Researcher: The target is a DUF5659 domain-containing protein from Thermodesulfobacteriota: MEPQWLYTQLSIVAERLGIALLETNLKHEKPPVKSGICKIGRRYIVITDRQDPIEKRIDLLASCLKLHDLNHVYLLPKIRDFLDRQ

The starting binder is a nanobody: QVQLVESGGGLVQAGGSLRLSCAASGYTSGIAVMGWYRQAPGKERELVAGIIIIIGKTYYADSVKGRFTISRDNAKNTVYLQMNSLKPEDTAVYYCAAQPLSYYPKEYWGQGTQVTVSS

Modelled complex:
């Protein structure tokens, strides 16, 4: 499965769930900010560093998706299989 | 660890204003979001307003939109809640919250400050 395609598909699912995905250059922040997940109210926010390897960004986004109830969300079969293996 | 200190609560008449402050101290460099939540007797805690520290993006509960404003002091990891046009329904304990980034969100909470709006 092509990593950029996978990241794009996970991003689409995140948008449908109301997850805020922020893609930034965190190494330019003073002090430096690490990537991760947080919440405001019931809304999850994922902050990624554009300079991180795509696999790290995929893992972070997938971790946030798995905090949600996905049973009633349409997922492409490949995406559901990927998330289930995580 | 992060310590949060709220201030500015009190008793005010309907139509009045209050300004809440929340100062974060300790390991504050990792804080990604801060916000205000409130809990009235017999109700669940609810979001009032939140802010993403690095970009300044704000979020508001519908019930306070247009009346309350969250803001930040970039230099001191302090957030404010300006509360205007207060209603008796705004009466609650107001809590400041902060979250660092992690794979599983962890929340730090202040002790709370009482806001009472009399008619």
């Amino acid at each position: 499965m092509e990593p950029q395609w996978l990241y794009t598909q996970l991003s689409i699912v995140a948008e449908r769930l109301g997850i805020a995905l922020l893609e930034t250059n965190l190494k330019h922040e003073k002090p430096p900010v690490k990537s991760g997940i947080c919440k405001i109210g019931r809304r999850y926010i994922v902050i990624t560093d554009r300079q991180d390897p795509i696999e790290k960004r995929i893992d972070l986004l997938a971790s946030c998706l798995k905090l949600h109830d996905l049973n009633h969300v349409y997922l492409l079969p490949k995406i559901r299989d990927f998330l289930d293996r995580q | 660890q992060v310590q949060l200190v709220e201030s500015g609560g009190g008793l005010v008449q309907a139509g009045g204003s209050l300004r809440l402050s929340c100062a974060a101290s300790g390991y504050t460099s990792g804080i990604a979001v801060m916000g205000w939540y409130r809990q009235a007797p017999g109700k669940e805690r609810e979001l009032v307003a939140g802010i993403i520290i690095i970009i300044g993006k704000t979020y508001y509960a519908d019930s306070v939109k247009g009346r309350f404003t969250i803001s930040r002091d970039n230099a001191k990891n302090t957030v404010y809640l300006q509360m205007n046009s207060l209603k008796p329904e705004d009466t609650a304990v107001y809590y400041c919250a902060a979250q660092p980034l992690s794979y599983y969100p962890k929340e730090y909470w202040g002790q709370g400050t009482q806001v009472t709006v009399s008619s």

Where do they meet?

Modeller: The binder covers a target strand running from G36 to I40, with the hydrophobic L22, I45 and I47 nearby. Its CDR3 loop also reaches a target helix bearing L60, S63 and L67. Numbering is sequential along each chain, not an antibody scheme. Every structure and every gain, loss or tie here is a computational estimate, not a measurement.

Researcher: Binder Y59, in CDR2, packs on target I40 and R43. Is Y59→V better, worse or the same for binding?

Modeller: Worse, by prediction. Valine keeps I40 but loses R43, probably for lack of reach. A new salt bridge between binder E44 and target R42 does not compensate.

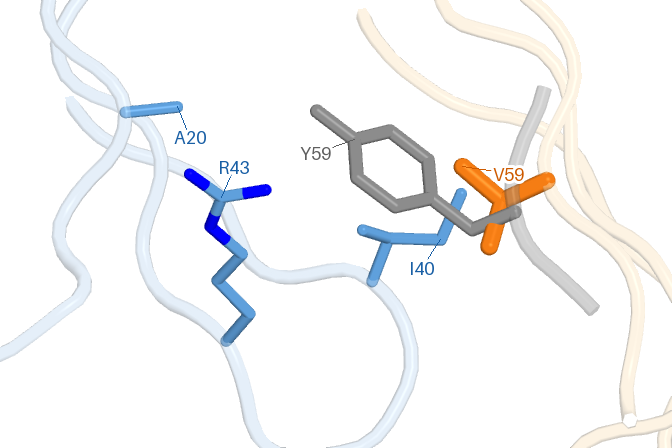
Y59→V beside target I40 and R43, with the old side chain gray, the new one orange and target residues blue. In every panel, a dashed line is a polar contact in that particular model; the text goes by what most predictions agree on, which may be fewer bonds.

Researcher: Binder I51, in CDR2, only grazes target I40. Does I51→M favour or disfavour binding?

Modeller: It is predicted to do neither. Methionine also just brushes I40, so this side chain seems peripheral.

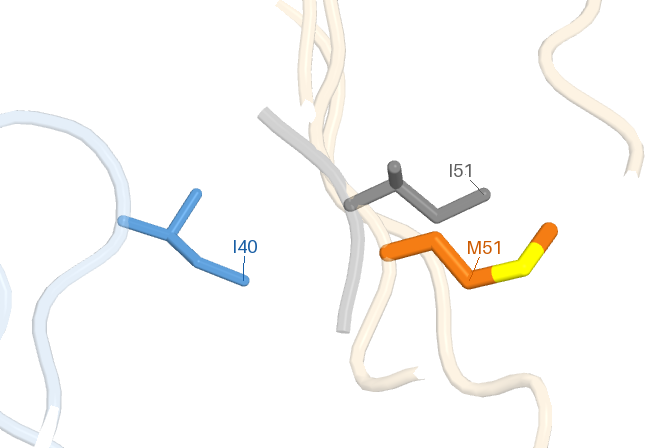
I51→M beside target I40.

Researcher: Binder S102, in CDR3, makes a backbone-to-backbone hydrogen bond with target I37. How would S102→G fare?

Modeller: Likely on par with the best design so far. Glycine keeps the bond, which needs no side chain. A salt bridge appears between binder K76 and target E29, without evident benefit.

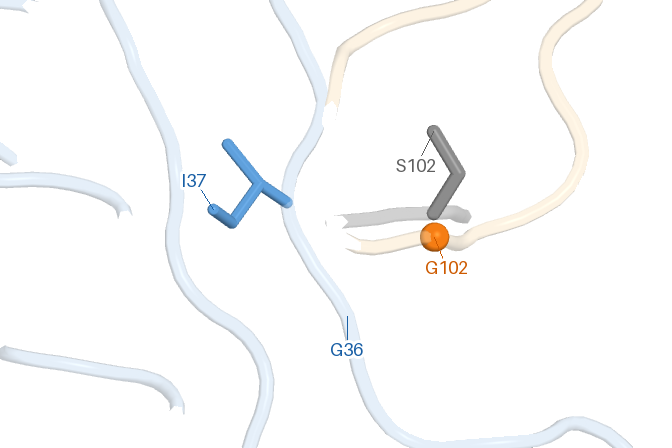
S102→G beside target G36 and I37.

Researcher: Binder I55, in CDR2, rests on target L22. How does I55→F alter the interaction?

Modeller: The predicted interaction is essentially unaltered. The ring covers target T24 and I47 as well as L22, but binder I52 loses L22, so the changes may cancel.

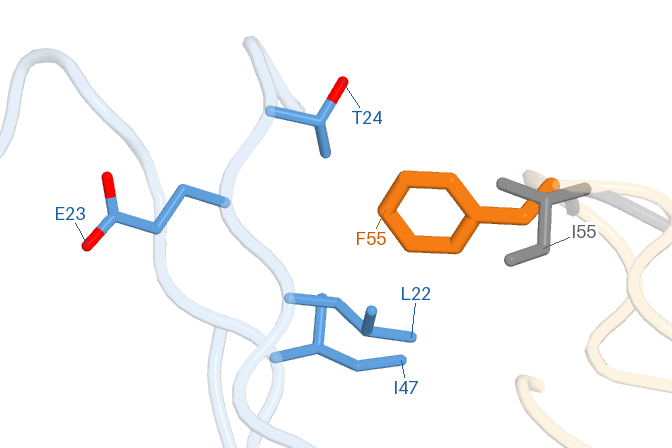
I55→F with target L22, T24 and I47.

Researcher: Binder V33, in CDR1, packs on target C38 and I40. Binder P105, in CDR3, packs on target I37, C38, Y44 and L67. Is V33→Y + P105→M better, worse or the same?

Modeller: It is computed to be worse. Tyrosine retains valine's partners, but methionine finds no steady contact. Binder I52 shifts from target L22 and I45 to I40, and binder Y59 loses target R43. Losing proline's packing is a plausible cause, though the edits cannot be separated here.

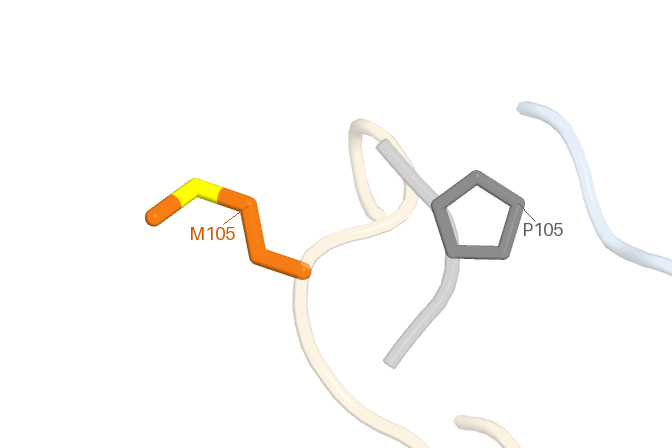
P105→M, with the old binder laid onto the new pose and no target residue close enough to draw.

Researcher: Back at binder S102, with its backbone bond to target I37, does S102→T favour binding?

Modeller: Neither way, in the prediction. The bond survives with threonine as with glycine, suggesting that the main chain is what matters.

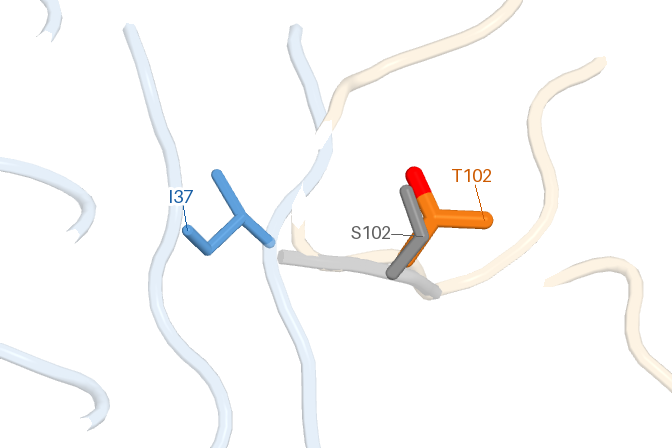
S102→T beside target I37.

Researcher: Suppose the binder carried P105→F alone, replacing the proline that sits against target I37, C38, Y44 and L67. How would it fare?

Modeller: Likely worse than the best design so far. Phenylalanine touches target C38, K39 and Y44 but gives up I37 and L67, and binder Y59 loses target R43. Proline's compact ring probably fits better, and may also hold the loop in shape.

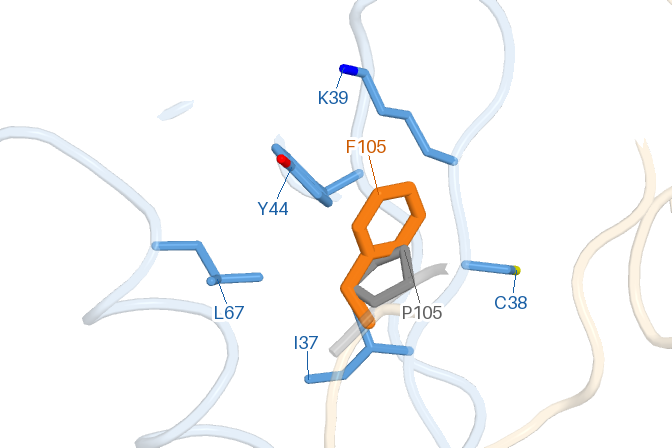
P105→F with target I37, C38, K39, Y44 and L67.

Researcher: Binder Y103, in CDR3, lies against L60 and S63 on the target helix. What does Y103→F do to the interaction?

Modeller: It leaves the modelled interaction about the same. Phenylalanine keeps both partners, so the hydroxyl appears to add little in this design.

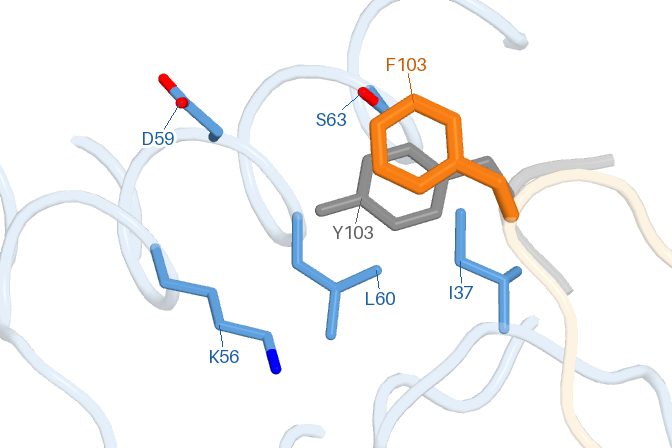
Y103→F with target D59, L60 and S63.

Researcher: Next to it, binder Y104 packs on target L67. Is Y104→S better, worse or the same?

Modeller: About the same, as predicted. Serine has no steady contact with the target, which suggests the tyrosine's packing on L67 is worth little here.

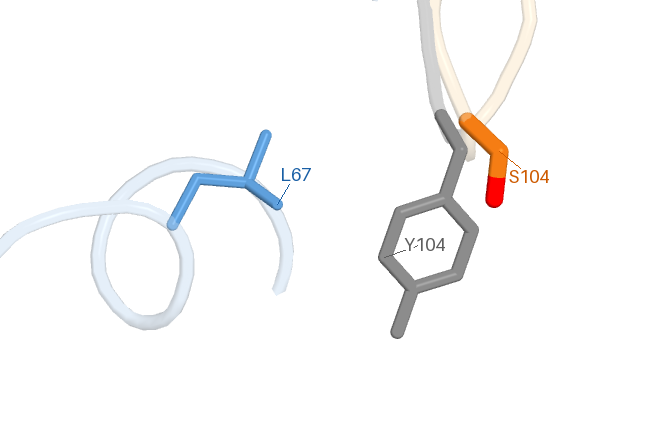
Y104→S beside target L67.

Researcher: Binder S29, in CDR1, touches target P31. Does S29→R favour or disfavour binding?

Modeller: It is expected to do neither. Arginine still packs on P31 and gains no salt bridge, so its charge seems unused. Binder I52 loses target L22 without apparent cost.

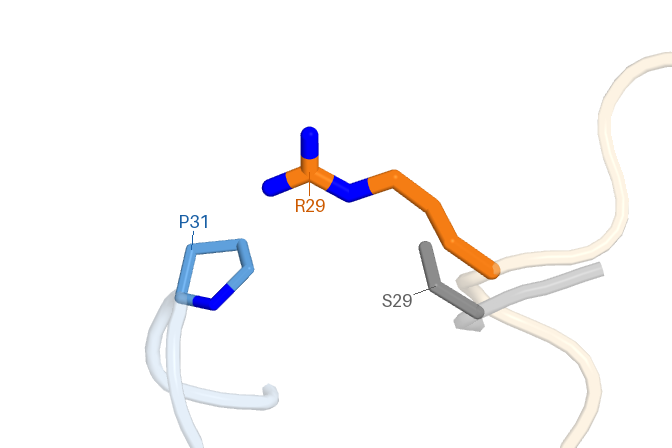
S29→R beside target P31.

Researcher: How would the binder fare with Y103→N, removing the ring that lies on target L60 and S63?

Modeller: Likely level with the best design so far, which is still the starting one. Asparagine hardly reaches L60, so even the ring seems dispensable in this setting.

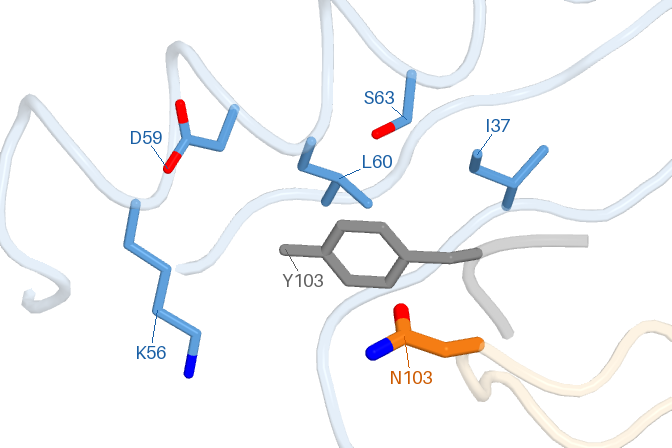
Y103→N with target D59, L60 and S63.

Researcher: Binder T58, in CDR2, has no steady target contact. Binder L101, in CDR3, packs along target S35, G36, I37 and C38, and on I47. How does T58→E + L101→Q alter the interaction?

Modeller: The predicted interaction is enhanced, and both edits are carried forward. E58 makes no steady contact either, while Q101 trades leucine's partners for the target's V33. Binder Y103 now hydrogen-bonds to target S63 and, backbone to backbone, to target I37, on which binder Y104 also packs. Replacing leucine may let CDR3 settle against the strand, but neither edit can be credited alone.

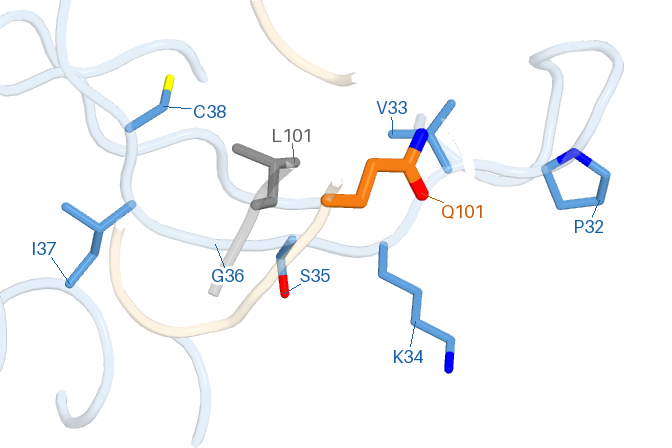
L101→Q with the target stretch from P32 to C38.

Researcher: On that new design, is V33→P better, worse or the same? The binder's valine packs on target C38 and I40.

Modeller: Far worse, by prediction. Proline keeps C38 but loses I40. Binder Q101 moves from target V33 to G36 and C38, binder Q99 loses C38, and binder Y103 loses its backbone bond to target I37. Proline restricts the backbone and lacks an amide hydrogen, so it may distort the surface supporting CDR3.

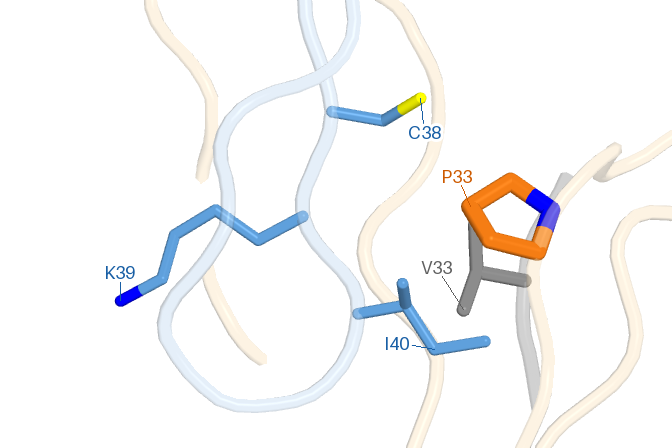
V33→P with target C38, K39 and I40.

Researcher: Binder P105 now contacts target I37, C38, K39 and Y44. Does P105→V favour or disfavour binding?

Modeller: It is predicted to disfavour binding. Valine loses only I37, but binder Y103 also loses its backbone bond to I37 and its hold on target S63. Since even a similarly sized residue falls short, proline's shape and rigidity probably matter.

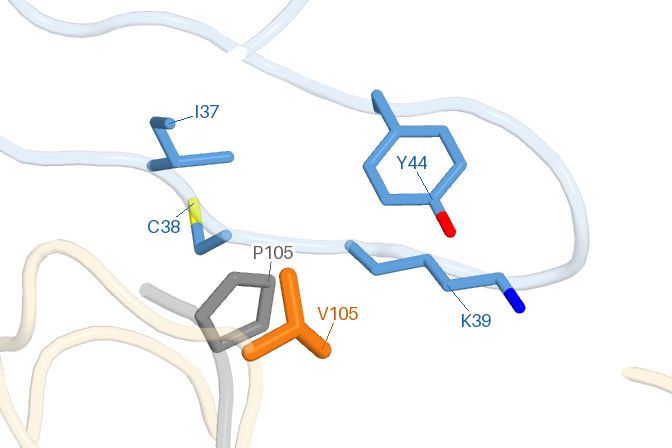
P105→V with target I37, C38, K39 and Y44.

Researcher: Binder Y103 packs on target L60 and S63, and hydrogen-bonds to S63 and the I37 backbone. How would Y103→L fare?

Modeller: Likely worse than the best design so far. Leucine merely packs on target I37, with both bonds gone, and binder Y104 loses target I37, S63 and L67. The position tolerated change earlier, but the tyrosine seems to have become an anchor since T58→E + L101→Q.

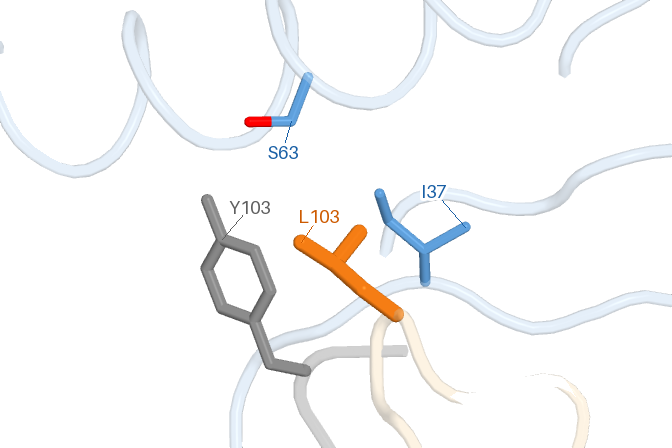
Y103→L with target I37 and S63, the old binder laid onto the new pose.

Researcher: Binder I53, in CDR2, makes no steady contact with the target. How does I53→V affect the interaction?

Modeller: It enhances the computed interaction, so the edit is kept. Valine makes no steady contact either, though neighbouring binder I52 gains packing on target I40. The smaller side chain may let CDR2 sit differently, but the contacts offer no firm explanation.

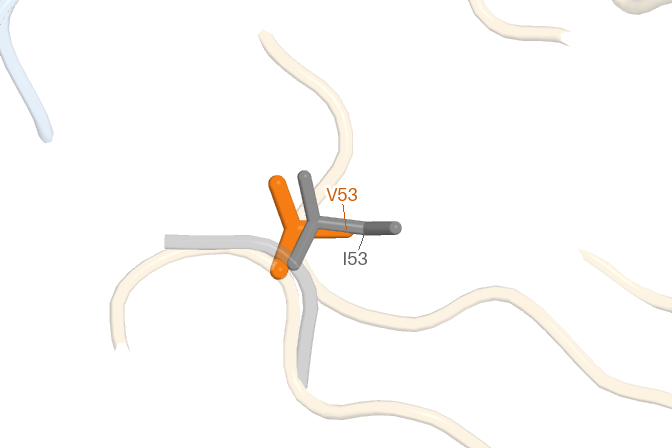
I53→V, with no target residue close enough to draw.

Researcher: Binder Q101 now packs on target V33 and hydrogen-bonds to the K34 backbone. Binder Y103 packs on target L60 and S63, with hydrogen bonds to S63 and the backbones of I37 and D59. Is Q101→L + Y103→S better, worse or the same?

Modeller: Far worse, the prediction says. Leucine spreads over target V33 to G36, plus C38 and I47, but cannot make glutamine's hydrogen bond. Serine only skims target I37, and binder Y104 loses target I37 and S63. The broader greasy contact apparently cannot replace the lost bonds and helix packing, although each edit's share is unknown.

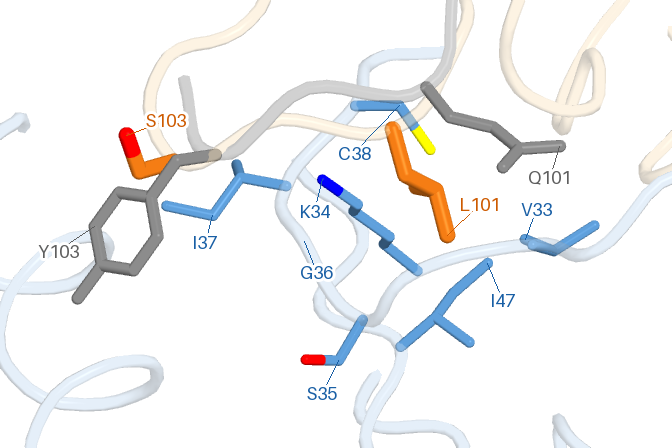
Q101→L + Y103→S with target V33 to C38 and I47.

Researcher: Binder I52, in CDR2, packs on target I40 and I45. Does I52→L favour or disfavour binding?

Modeller: It favours predicted binding and is carried forward. Leucine keeps I45 and leaves I40, while binder I54 gains packing on target E29. Moving the branch away from the backbone may suit this hydrophobic patch, though the contacts alone do not explain the gain.

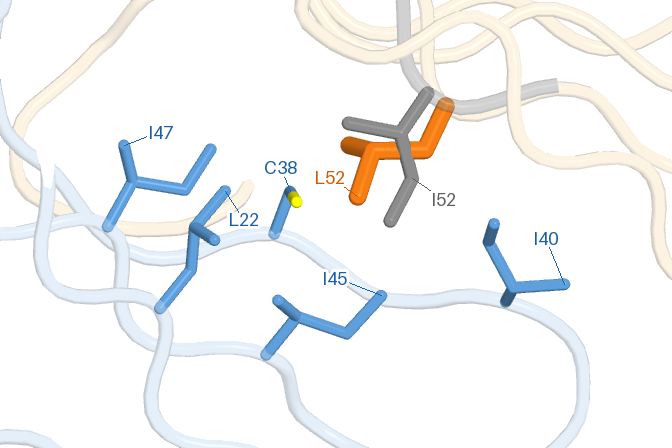
I52→L with target L22, I40, I45 and I47.

Researcher: Binder V33 still sits on target C38 and I40. How would V33→E fare?

Modeller: Likely far worse than the best design so far. No reliable pose emerges, so new contacts cannot be described. Burying a carboxylate against those nonpolar side chains would probably be costly.

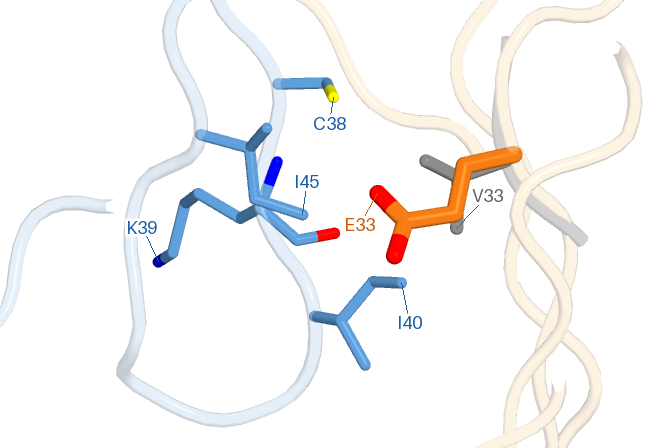
V33→E laid onto the earlier design's pose, with target C38, K39, I40 and I45.

Researcher: Which design is best overall?

Modeller: The one carrying I52→L + I53→V + T58→E + L101→Q. It is predicted to bind far better than the start, and its interface is modelled with confidence.

Its sequence is: QVQLVESGGGLVQAGGSLRLSCAASGYTSGIAVMGWYRQAPGKERELVAGILVIIGKEYYADSVKGRFTISRDNAKNTVYLQMNSLKPEDTAVYYCAAQPQSYYPKEYWGQGTQVTVSS

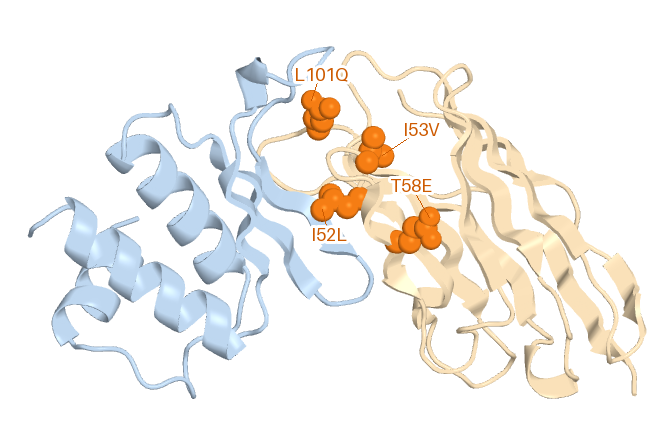
The final complex, with the target pale blue, the binder pale orange and side chains that differ from the start as orange spheres.

Researcher: So what does this target want from a binder?

Modeller: The predictions favour a CDR3 held against the target strand around I37. Binder positions 102 and 103 bond to it through their backbones, with glycine, serine or threonine tolerated at 102 in the starting design. Proline at 105 packs on target I37 to K39 and Y44, and tyrosine at 103 bridges to the helix. Glutamine at 101, favoured together with E58, bonds to the target K34 backbone. Binder Q99 and Y37 bond to the backbones of target K39 and G41, and binder E107 forms a salt bridge with K39, though none of these was varied.

Over the hydrophobic patch, they favour a small nonpolar valine at binder 33 against target C38 and I40, leucine at 52 against target I45, valine at 53, and tyrosine rather than valine at 59. They disfavour proline or glutamate at 33, replacing P105, and giving up Y103 once it is hydrogen-bonded. Extra contact alone, as with phenylalanine at 55, brings no predicted gain.